# Side-chain edits in a nanobody against bacterial acylphosphatase

A β-sheet face offers a binder little depth in which to bury a side chain. At this site on a bacterial acylphosphatase, small hydrophobic groups lie among charged and polar ones, so a nanobody has to cover the former while leaving the latter with partners or access to water. The structures and binding effects described here were all computed, and none was measured.

Target sequence: MEDNTKIKVIISGRVQGVFYRAHTKDEADRLDIKGYVKNLPNGCVEAVFQGQAKAVSQMTDWCRKGPGAARVDHVLAEKIKKLSEYKDFEIRY

Starting nanobody: QVQLVESGGGSVQAGGSLRLSCAASGYTDSTYMTAWFRQAPGKGDERVAVIFPADGYTNYADSVKGRFTISQDNAKNTVYLQMNSLKPEDTALYYCASWNLIPEDGTFDNWGQGTQVTVSS

The two are predicted to dock like this:
């Protein structure tokens, strides 16, 4: 039996302008994660990760590191009650 | 809807202290981040402190580390900025902002109007 979950993450730090979203999409696609990633006006990055619980955990761990140009100060992760299904992983603007 | 009201600003001599309050009203249990900003005359905005209510994480601008402390009272929906060892360069309009999660996806923001802090030498 597969455990599927959906979480929202807020990533704080020097995380915009460092290709964070592009690298997040690459990693999400590698892990078969659906959802999105977008820059927020407050300087944070917001993402939603939907997939197998193990894959979502690995994706969240990756976010704490990010790409080499990023400095990740904090990652807040919260489970989402499911209202919709994502069919791919997209960069939102 | 969330409304933010700052209080506690005023005039103080260098070396003094002030405590600012950012009181939130309305639906606030989805707030994921609250921050204090300041705008000095002729300068851009500076984010001086941030707090994540859910896990208590805080961070500070280098210019205020060791002197300013952000904190919260979860029961009163209020975030505080304790400002110690104030310097004339801390003179600014101080305002708070908060960000909330939307249940499906997305976020929204709220901004206060600000409270003036003036530090004289």
């Amino acid at each position: 039996m597969e455990d599927n979950t959906k979480i929202k993450v807020i990533i704080s730090g020097r995380v915009q302008g460092v290709f964070y979203r592009a690298h997040t999409k690459d990693e999400a696609d590698r892990l078969d994660i659906k959802g999105y990633v977008k820059n927020l006006p407050n300087g944070c990055v917001e993402a939603v990760f939907q997939g197998q619980a193990k894959a979502v955990s690995q994706m969240t761990d990756w976010c704490r590191k990010g790409p080499g140009a990023a400095r990740v100060d904090h990652v807040l992760a919260e489970k989402i009650k499911k209202l919709s299904e994502y069919k791919d992983f997209e960069i939102r603007y | 809807q969330v409304q933010l009201v700052e209080s506690g600003g005023g005039s103080v001599q260098a070396g003094g202290s002030l405590r600012l309050s950012c009181a939130a009203s309305g639906y606030t249990d989805s707030t994921y981040m609250t921050a204090w900003f300041r705008q000095a005359p002729g300068k851009g905005d500076e984010r001086v402190a941030v707090i994540f209510p859910a896990d208590g994480y805080t961070n500070y601008a280098d210019s205020v580390k060791g002197r300013f402390t952000i904190s919260q009272d979860n029961a009163k929906n209020t975030v505080y900025l304790q400002m110690n060892s104030l310097k004339p360069e801390d003179t600014a309009l101080y305002y708070c902002a908060s960000w909330n999660l939307i249940p499906e996806d997305g976020t929204f923001d709220n901004w206060g109007q600000g409270t003036q802090v003036t530090v004289s030498s």

Residues are numbered sequentially along each chain, without an antibody numbering scheme. Every edit was made in the nanobody, and each trial was compared with the baseline, the best design up to that point.

## The outer loops, CDR1 and CDR3

Trial 1 made the edit Y32→H, and predicted affinity fell sharply. This CDR1 tyrosine had rested against target I10 and formed a hydrogen bond with target N42. Histidine is shorter and more polar, and may have been unable to serve both partners, although the variant could not be placed reliably enough to show this. The starting design remained the baseline.

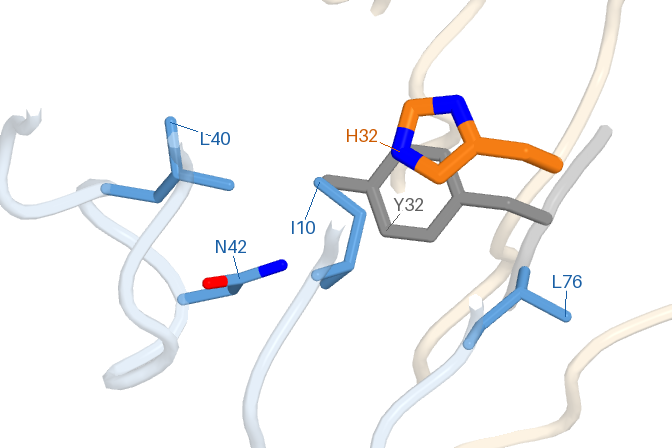
Y32→H near target I10, L40, N42 and L76, with the old side chain in gray, the new one in orange and target residues in blue. Only one of the repeated predictions is pictured each time, with dashes for its possible hydrogen bonds; the discussion ignores those that don't recur across predictions.

With E104→D in trial 2, predicted affinity was essentially unchanged. The CDR3 glutamate had only grazed target L83 and Y86, whereas the shorter aspartate formed a salt bridge with target K6. An ion pair at the rim may gain little over solvation by water, and the edit was not kept.

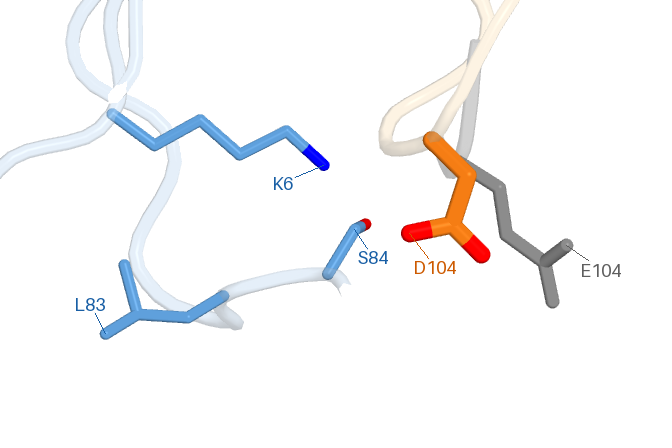
E104→D with target K6, L83 and S84.

## The aromatic residues over the sheet

Trial 3 combined Y32→R, F52→I and I102→L, giving a far poorer predicted binder. F52 in CDR2 had covered target S12, H74 and L76, and the backbone of I102 in CDR3 had bonded to target K8. Two rings were removed at once, and a charge was introduced where tyrosine had met target I10. No dependable complex emerged, and the blame could not be divided.

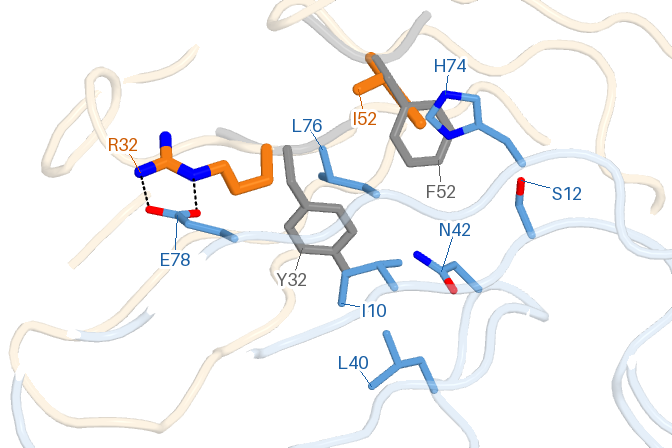
F52→I and Y32→R with target I10, S12, N42, H74 and L76.

Predicted affinity also fell steeply in trial 4, which introduced Y57→E, P103→A and D105→Y. In CDR2, Y57 had lain against target H74 and bonded to the backbone of target D73. In CDR3, P103 had only brushed target I80, but D105 had contacted target Y36 and Y86 and paired with target R92. Losing that ion pair or placing an acid near D73 could each be costly, but the binding position was too uncertain to tell.

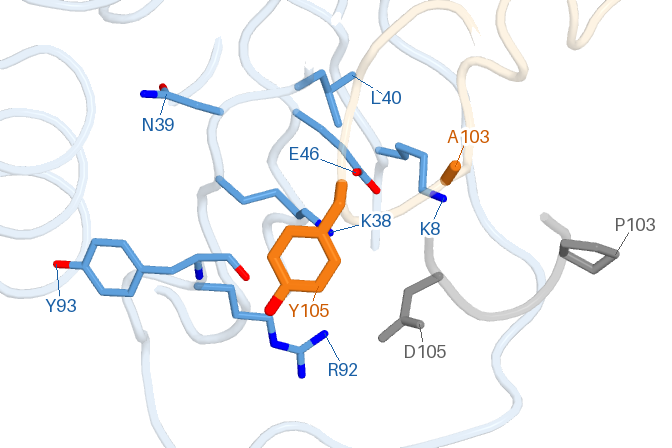
D105→Y and P103→A, with the variant laid onto the earlier design's pose, near target K8, K38, E46 and R92.

F52→L alone, in trial 5, made a much poorer predicted binder, with no well-defined position on the target. Leucine is also hydrophobic, so greasiness was evidently not enough. The broad, flat ring of phenylalanine probably spanned target S12, H74 and L76 in a way that a branched chain could not.

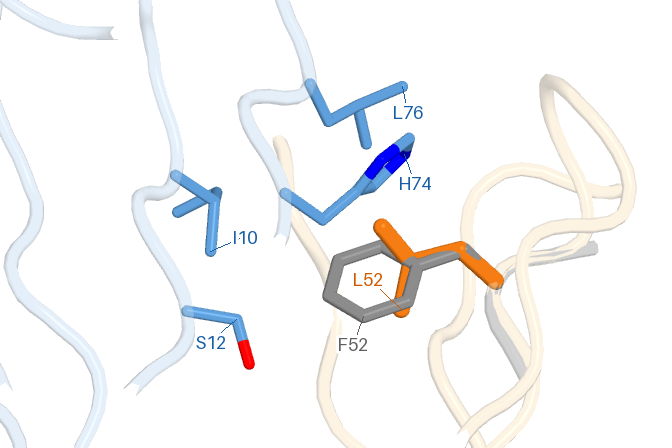
F52→L, with the variant laid onto the earlier design's pose, near target I10, S12, H74 and L76.

Trial 6 brought together Y32→L, F52→V and D105→N, and the fall in predicted affinity was large. Leucine lacks the hydroxyl for bonding to target N42, valine offers little surface to target H74 and L76, and asparagine has no charge for target R92. Any of these might have mattered, and the modelled complex was unreliable.

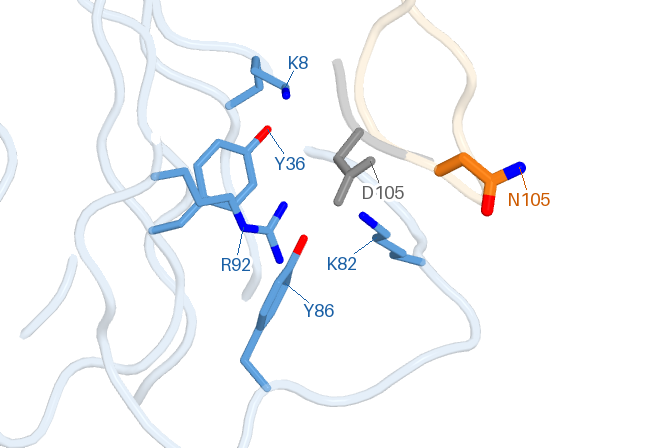
D105→N with target K8, Y36, Y86 and R92.

The set Y32→I, F52→M and Y57→L in trial 7 likewise yielded a far poorer predicted binder. Aliphatic chains replaced the rings that had met target I10, S12 and H74, and the hydroxyls of both tyrosines were lost. The unresolved binding position was consistent with a need for ring shape or polar tips, without singling out a residue.

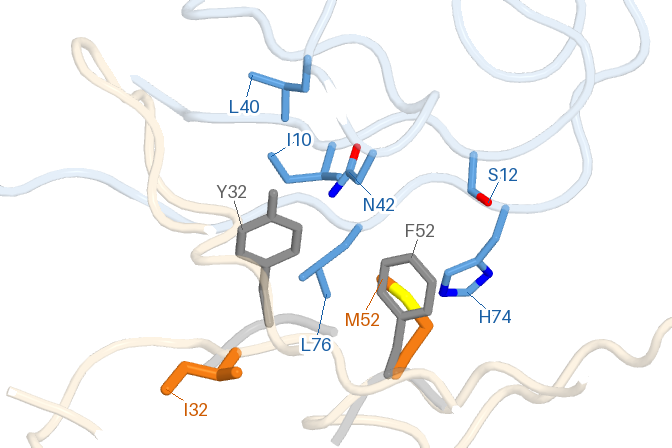
F52→M and Y32→I, with the variant laid onto the earlier design's pose, near target I10, S12, N42, H74 and L76.

In trial 8, F52→K, W99→N and G106→H sent predicted affinity far below the baseline. In CDR3, W99 had leaned on target N42, and the backbone of G106 had bonded to target K8, Y36 and E46. A side chain at 106 may have crowded that close approach, while the other edits removed aromatic surface. There was no trustworthy complex in which to separate these effects.

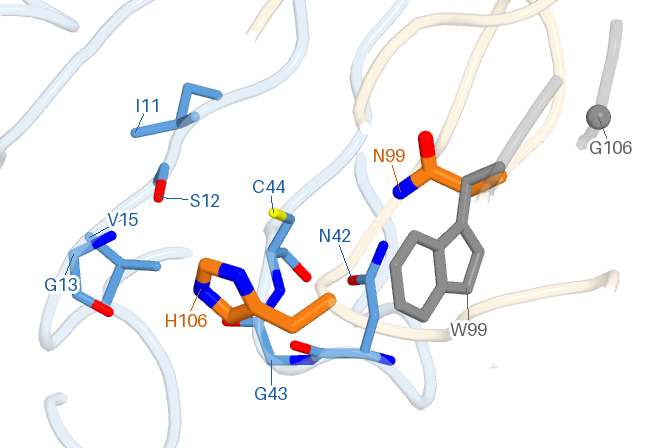
G106→H and W99→N, with the variant laid onto the earlier design's pose, near target S12, G13, N42 and C44.

Trial 9 tested Y32→M, and predicted affinity fell heavily, again leaving the binding position unclear. Methionine could in principle cover target I10 but is a weak hydrogen-bonding partner for target N42. Together with the histidine result, this suggested that the starting design relied on tyrosine's combination of ring, reach and hydroxyl. None of the edits so far was carried forward.

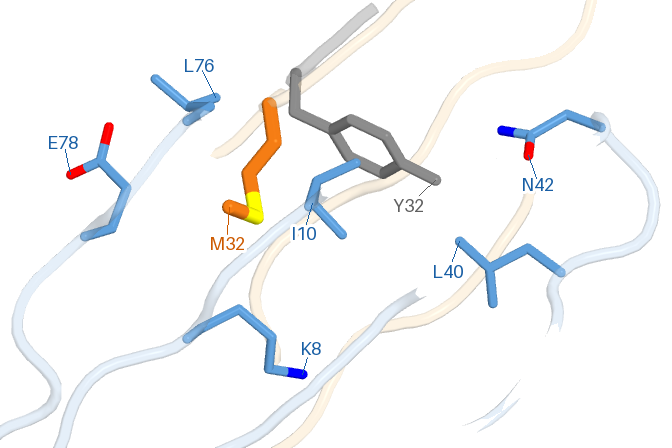
Y32→M with target I10, L40, N42 and L76.

## CDR2 and its neighbours

Trial 10 combined V50→L, A54→R and P103→A, giving a far better predicted binder. In CDR2, V50 had made no lasting contact, while leucine just reached target N42 and C44. A54 had skimmed target L76 and E78, and the long, positive arginine formed a salt bridge with E78. In CDR3, replacing proline freed a backbone NH, and A103 made a backbone hydrogen bond to target K8.

The surrounding contacts also shifted. Binder M33 moved from target N42 and C44 to I10, which binder Y32 no longer covered, and framework residue F37 met target P41 and N42. No edit could be credited alone, and P103→A had also been part of the much poorer combination in trial 4. All three entered the baseline.

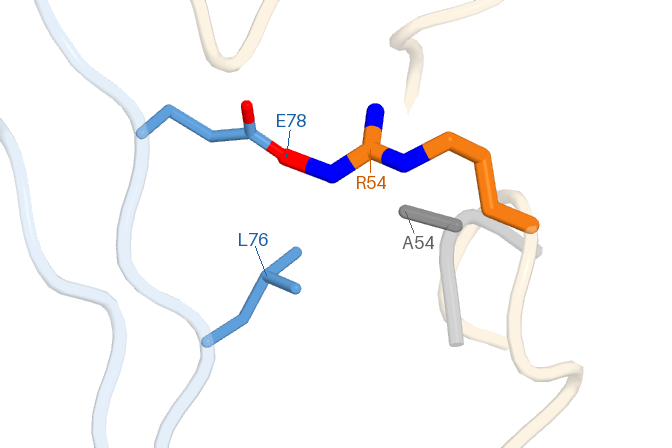
A54→R with target L76 and E78.

Y57→S in trial 11 caused a steep fall in predicted affinity, and the variant had no reliable placement. In the new baseline, the tyrosine had lain across target S12 and H74. Serine kept a hydroxyl but lost the bulk and reach that this contact probably required. The edit was dropped.

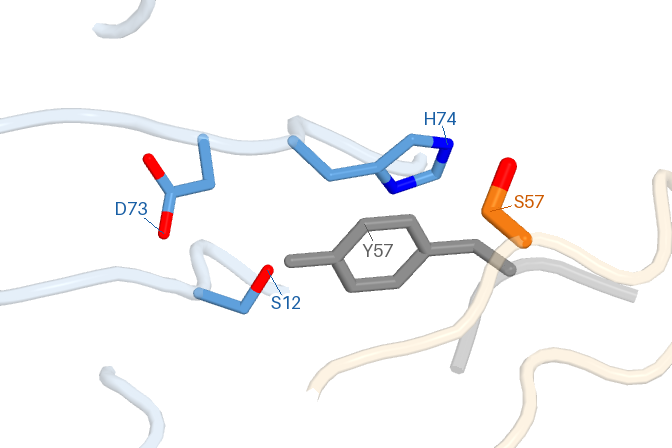
Y57→S with target S12, D73 and H74.

Trial 12, M33→Q, also produced a much poorer predicted binder and was set aside. The CDR1 methionine had been resting on target I10. Glutamine is similar in length, but its amide is costly to bury against a hydrocarbon. That explanation remained an inference, since the variant's complex was poorly defined.

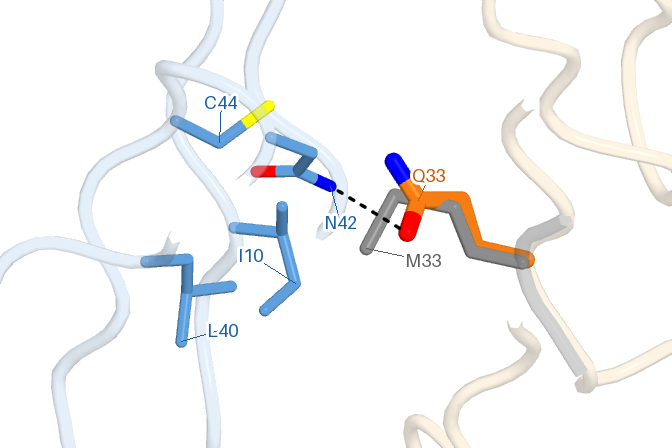
M33→Q with target I10, L40, N42 and C44.

When trial 13 introduced F52→I, N59→Y and T107→I, predicted affinity fell. F52 had covered target I10, C44, H74 and L76, whereas isoleucine made only glancing contact with I10, S12 and L76. Tyrosine at 59 did not retain asparagine's faint contact with target S12, and isoleucine at 107 lost threonine's hydrogen bond to target E46. The thinner packing at 52 fitted trial 5, though the other edits may have contributed. The baseline stood.

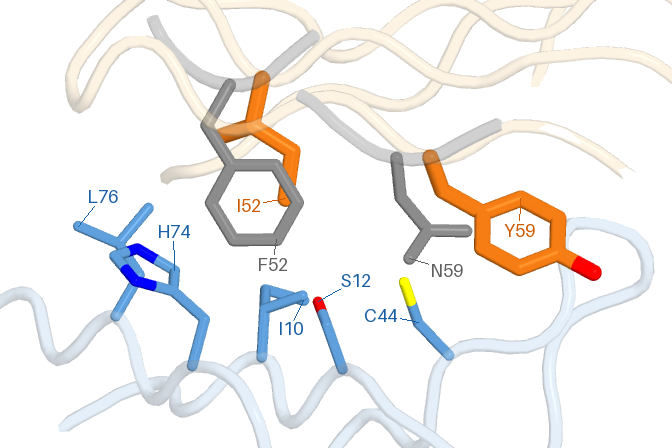
F52→I and N59→Y with target I10, S12, C44, H74 and L76.

## CDR3 and the margins of the site

Trial 14 made the edit L101→V, and predicted affinity rose. Both leucine and valine sat against target I10 and L76, so the differences appeared nearby. Binder F52 gained contact with target S12, the backbone of binder N100 bonded to target K8, and binder E104 bonded to target Y86. The smaller side chain may have let CDR3 settle more favorably while still covering the hydrophobic patch. This variant became the baseline.

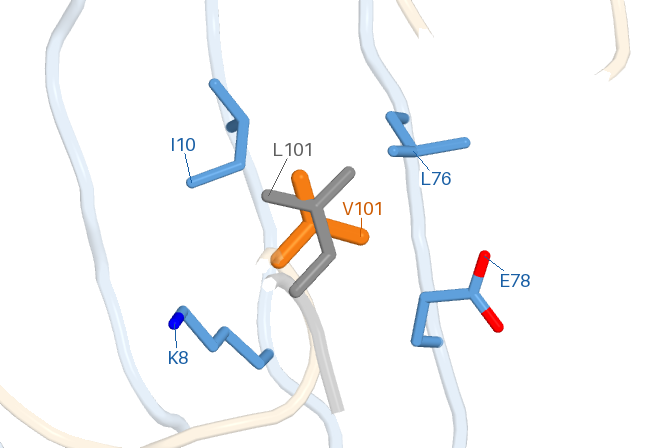
L101→V with target K8, I10, L76 and E78.

I102→V, D105→I and G106→R, tested together in trial 15, gave a far poorer predicted binder. Valine at 102 contacted target E78, and arginine at 106 only brushed target K8. D105 had formed salt bridges with target K38 and R92 and a backbone hydrogen bond to target Y36, whereas isoleucine kept no lasting contact. That loss was a plausible cause, although it was not isolated. The edits were discarded.

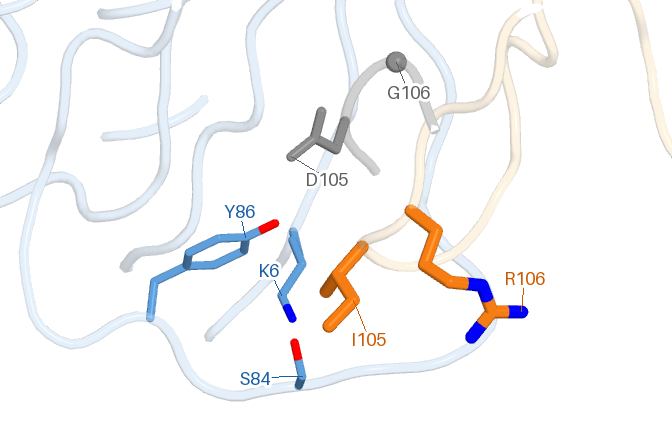
D105→I and G106→R, with the old binder laid onto the new pose, near target K6, S84 and Y86.

Predicted affinity fell a long way in trial 16, with Y57→R, N100→P and A103→N. Y57 had lain on target H74, and the backbones of N100 and A103 had both bonded to target K8. Proline restricts the backbone and may have distorted this stretch of CDR3, but the complex was too uncertain to confirm it. The baseline was retained.

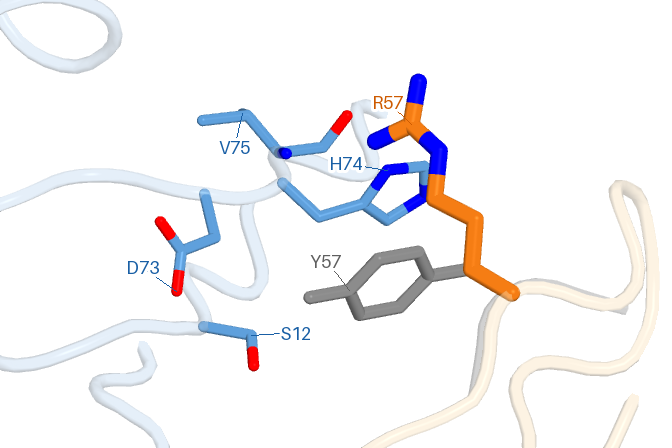
Y57→R, with the variant laid onto the earlier design's pose, near target S12, D73, H74 and V75.

Trial 17 tried V101→W, which made a poorer predicted binder and was not kept. Tryptophan still covered target I10 and L76, extended to A77 and E78, and bonded through its backbone to K8. Despite these and other new contacts, binder F52 lost target S12, N100 lost its bond to target K8, and E104 lost a salt bridge with target K6. The order of valine, leucine and tryptophan suggested that extra bulk here disturbed the neighbouring fit.

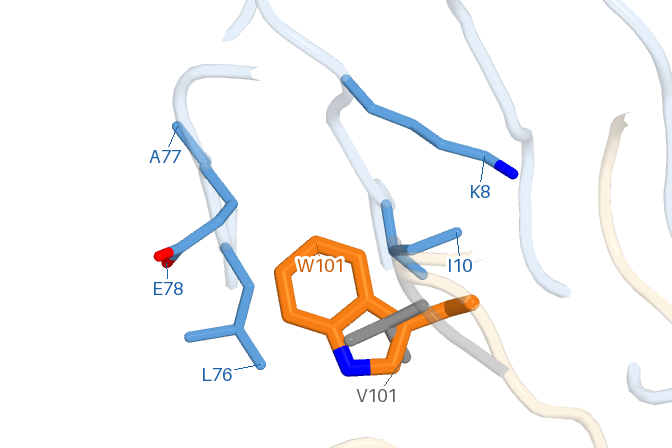
V101→W with target K8, I10, L76, A77 and E78.

With F108→N in trial 18, predicted affinity rose. Neither side chain at this CDR3 position made sustained contact with the target, so the contacts did not explain the gain. An effect on loop shape was possible but not shown. The edit was carried into the baseline.

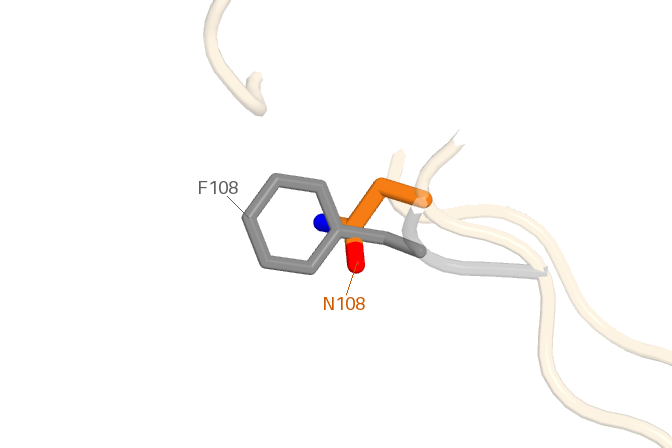
F108→N, with no target residue close enough to be drawn.

Trial 19 applied Y57→R alone, and predicted affinity fell. Like tyrosine, arginine lay against target H74, and binder E104 gained contact with target I80. However, binder D55 lost its hydrogen bond to H74, and binder F52 lost contact with target C44. A long side chain apparently preserved the local packing, but the ring may have supported the rest of CDR2 better. The edit was not adopted.

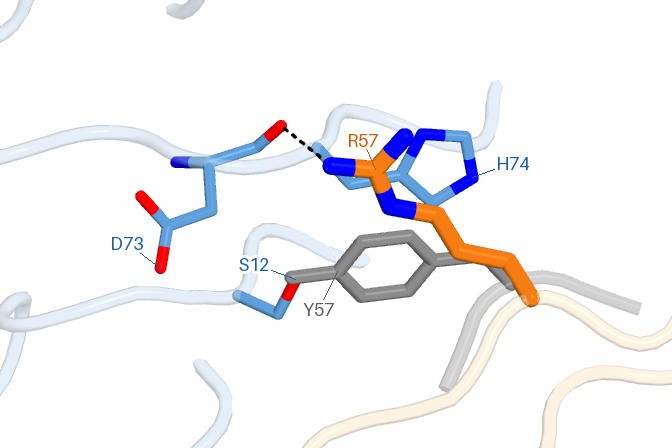
Y57→R with target S12, D73 and H74.

## What the target wants from a binder

The best design came from trial 18 and carried V50→L, A54→R, L101→V, P103→A and F108→N. It was a far better predicted binder than the start, with a well-defined modelled interface.

Final nanobody: QVQLVESGGGSVQAGGSLRLSCAASGYTDSTYMTAWFRQAPGKGDERVALIFPRDGYTNYADSVKGRFTISQDNAKNTVYLQMNSLKPEDTALYYCASWNVIAEDGTNDNWGQGTQVTVSS

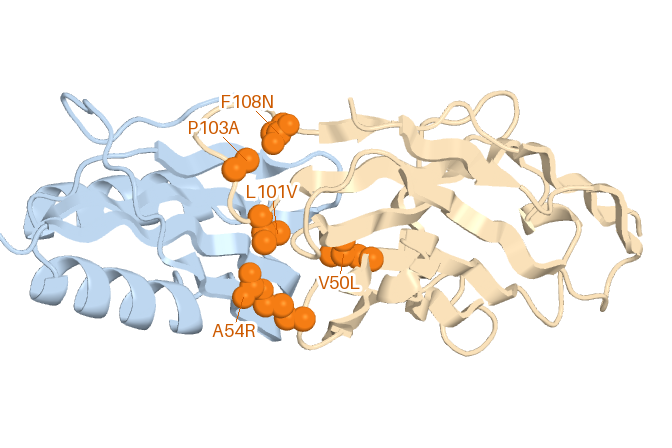
The final complex, with the target in pale blue, the binder in pale orange and side chains that differ from the start as orange spheres.

The predictions favored hydrophobic cover for target I10 and L76: a broad ring at binder position 52, methionine at 33 and compact valine at 101. Target H74 was best served by tyrosine at 57, with D55 as a hydrogen-bonding partner. Binder F37, R47, L50, W99 and W111 gathered around the target's P41–N42 loop, though none was tested alone.

At the margins, the favored design paired binder R54 with target E78 and offered the CDR3 backbone to target K8. Its leucine at 50, arginine at 54 and alanine at 103 were supported only as a group, and the benefit of asparagine at 108 was unexplained. Aspartate at 105, beside target Y36, appeared worth keeping, though it was only replaced alongside other edits. Y32 was sensitive in the starting design but was not among the final contacts.

The predictions argued against removing the rings at 52 and 57, putting a polar amide at 33 or adding bulk at 101. A new salt bridge or a wider contact surface did not by itself ensure higher predicted affinity.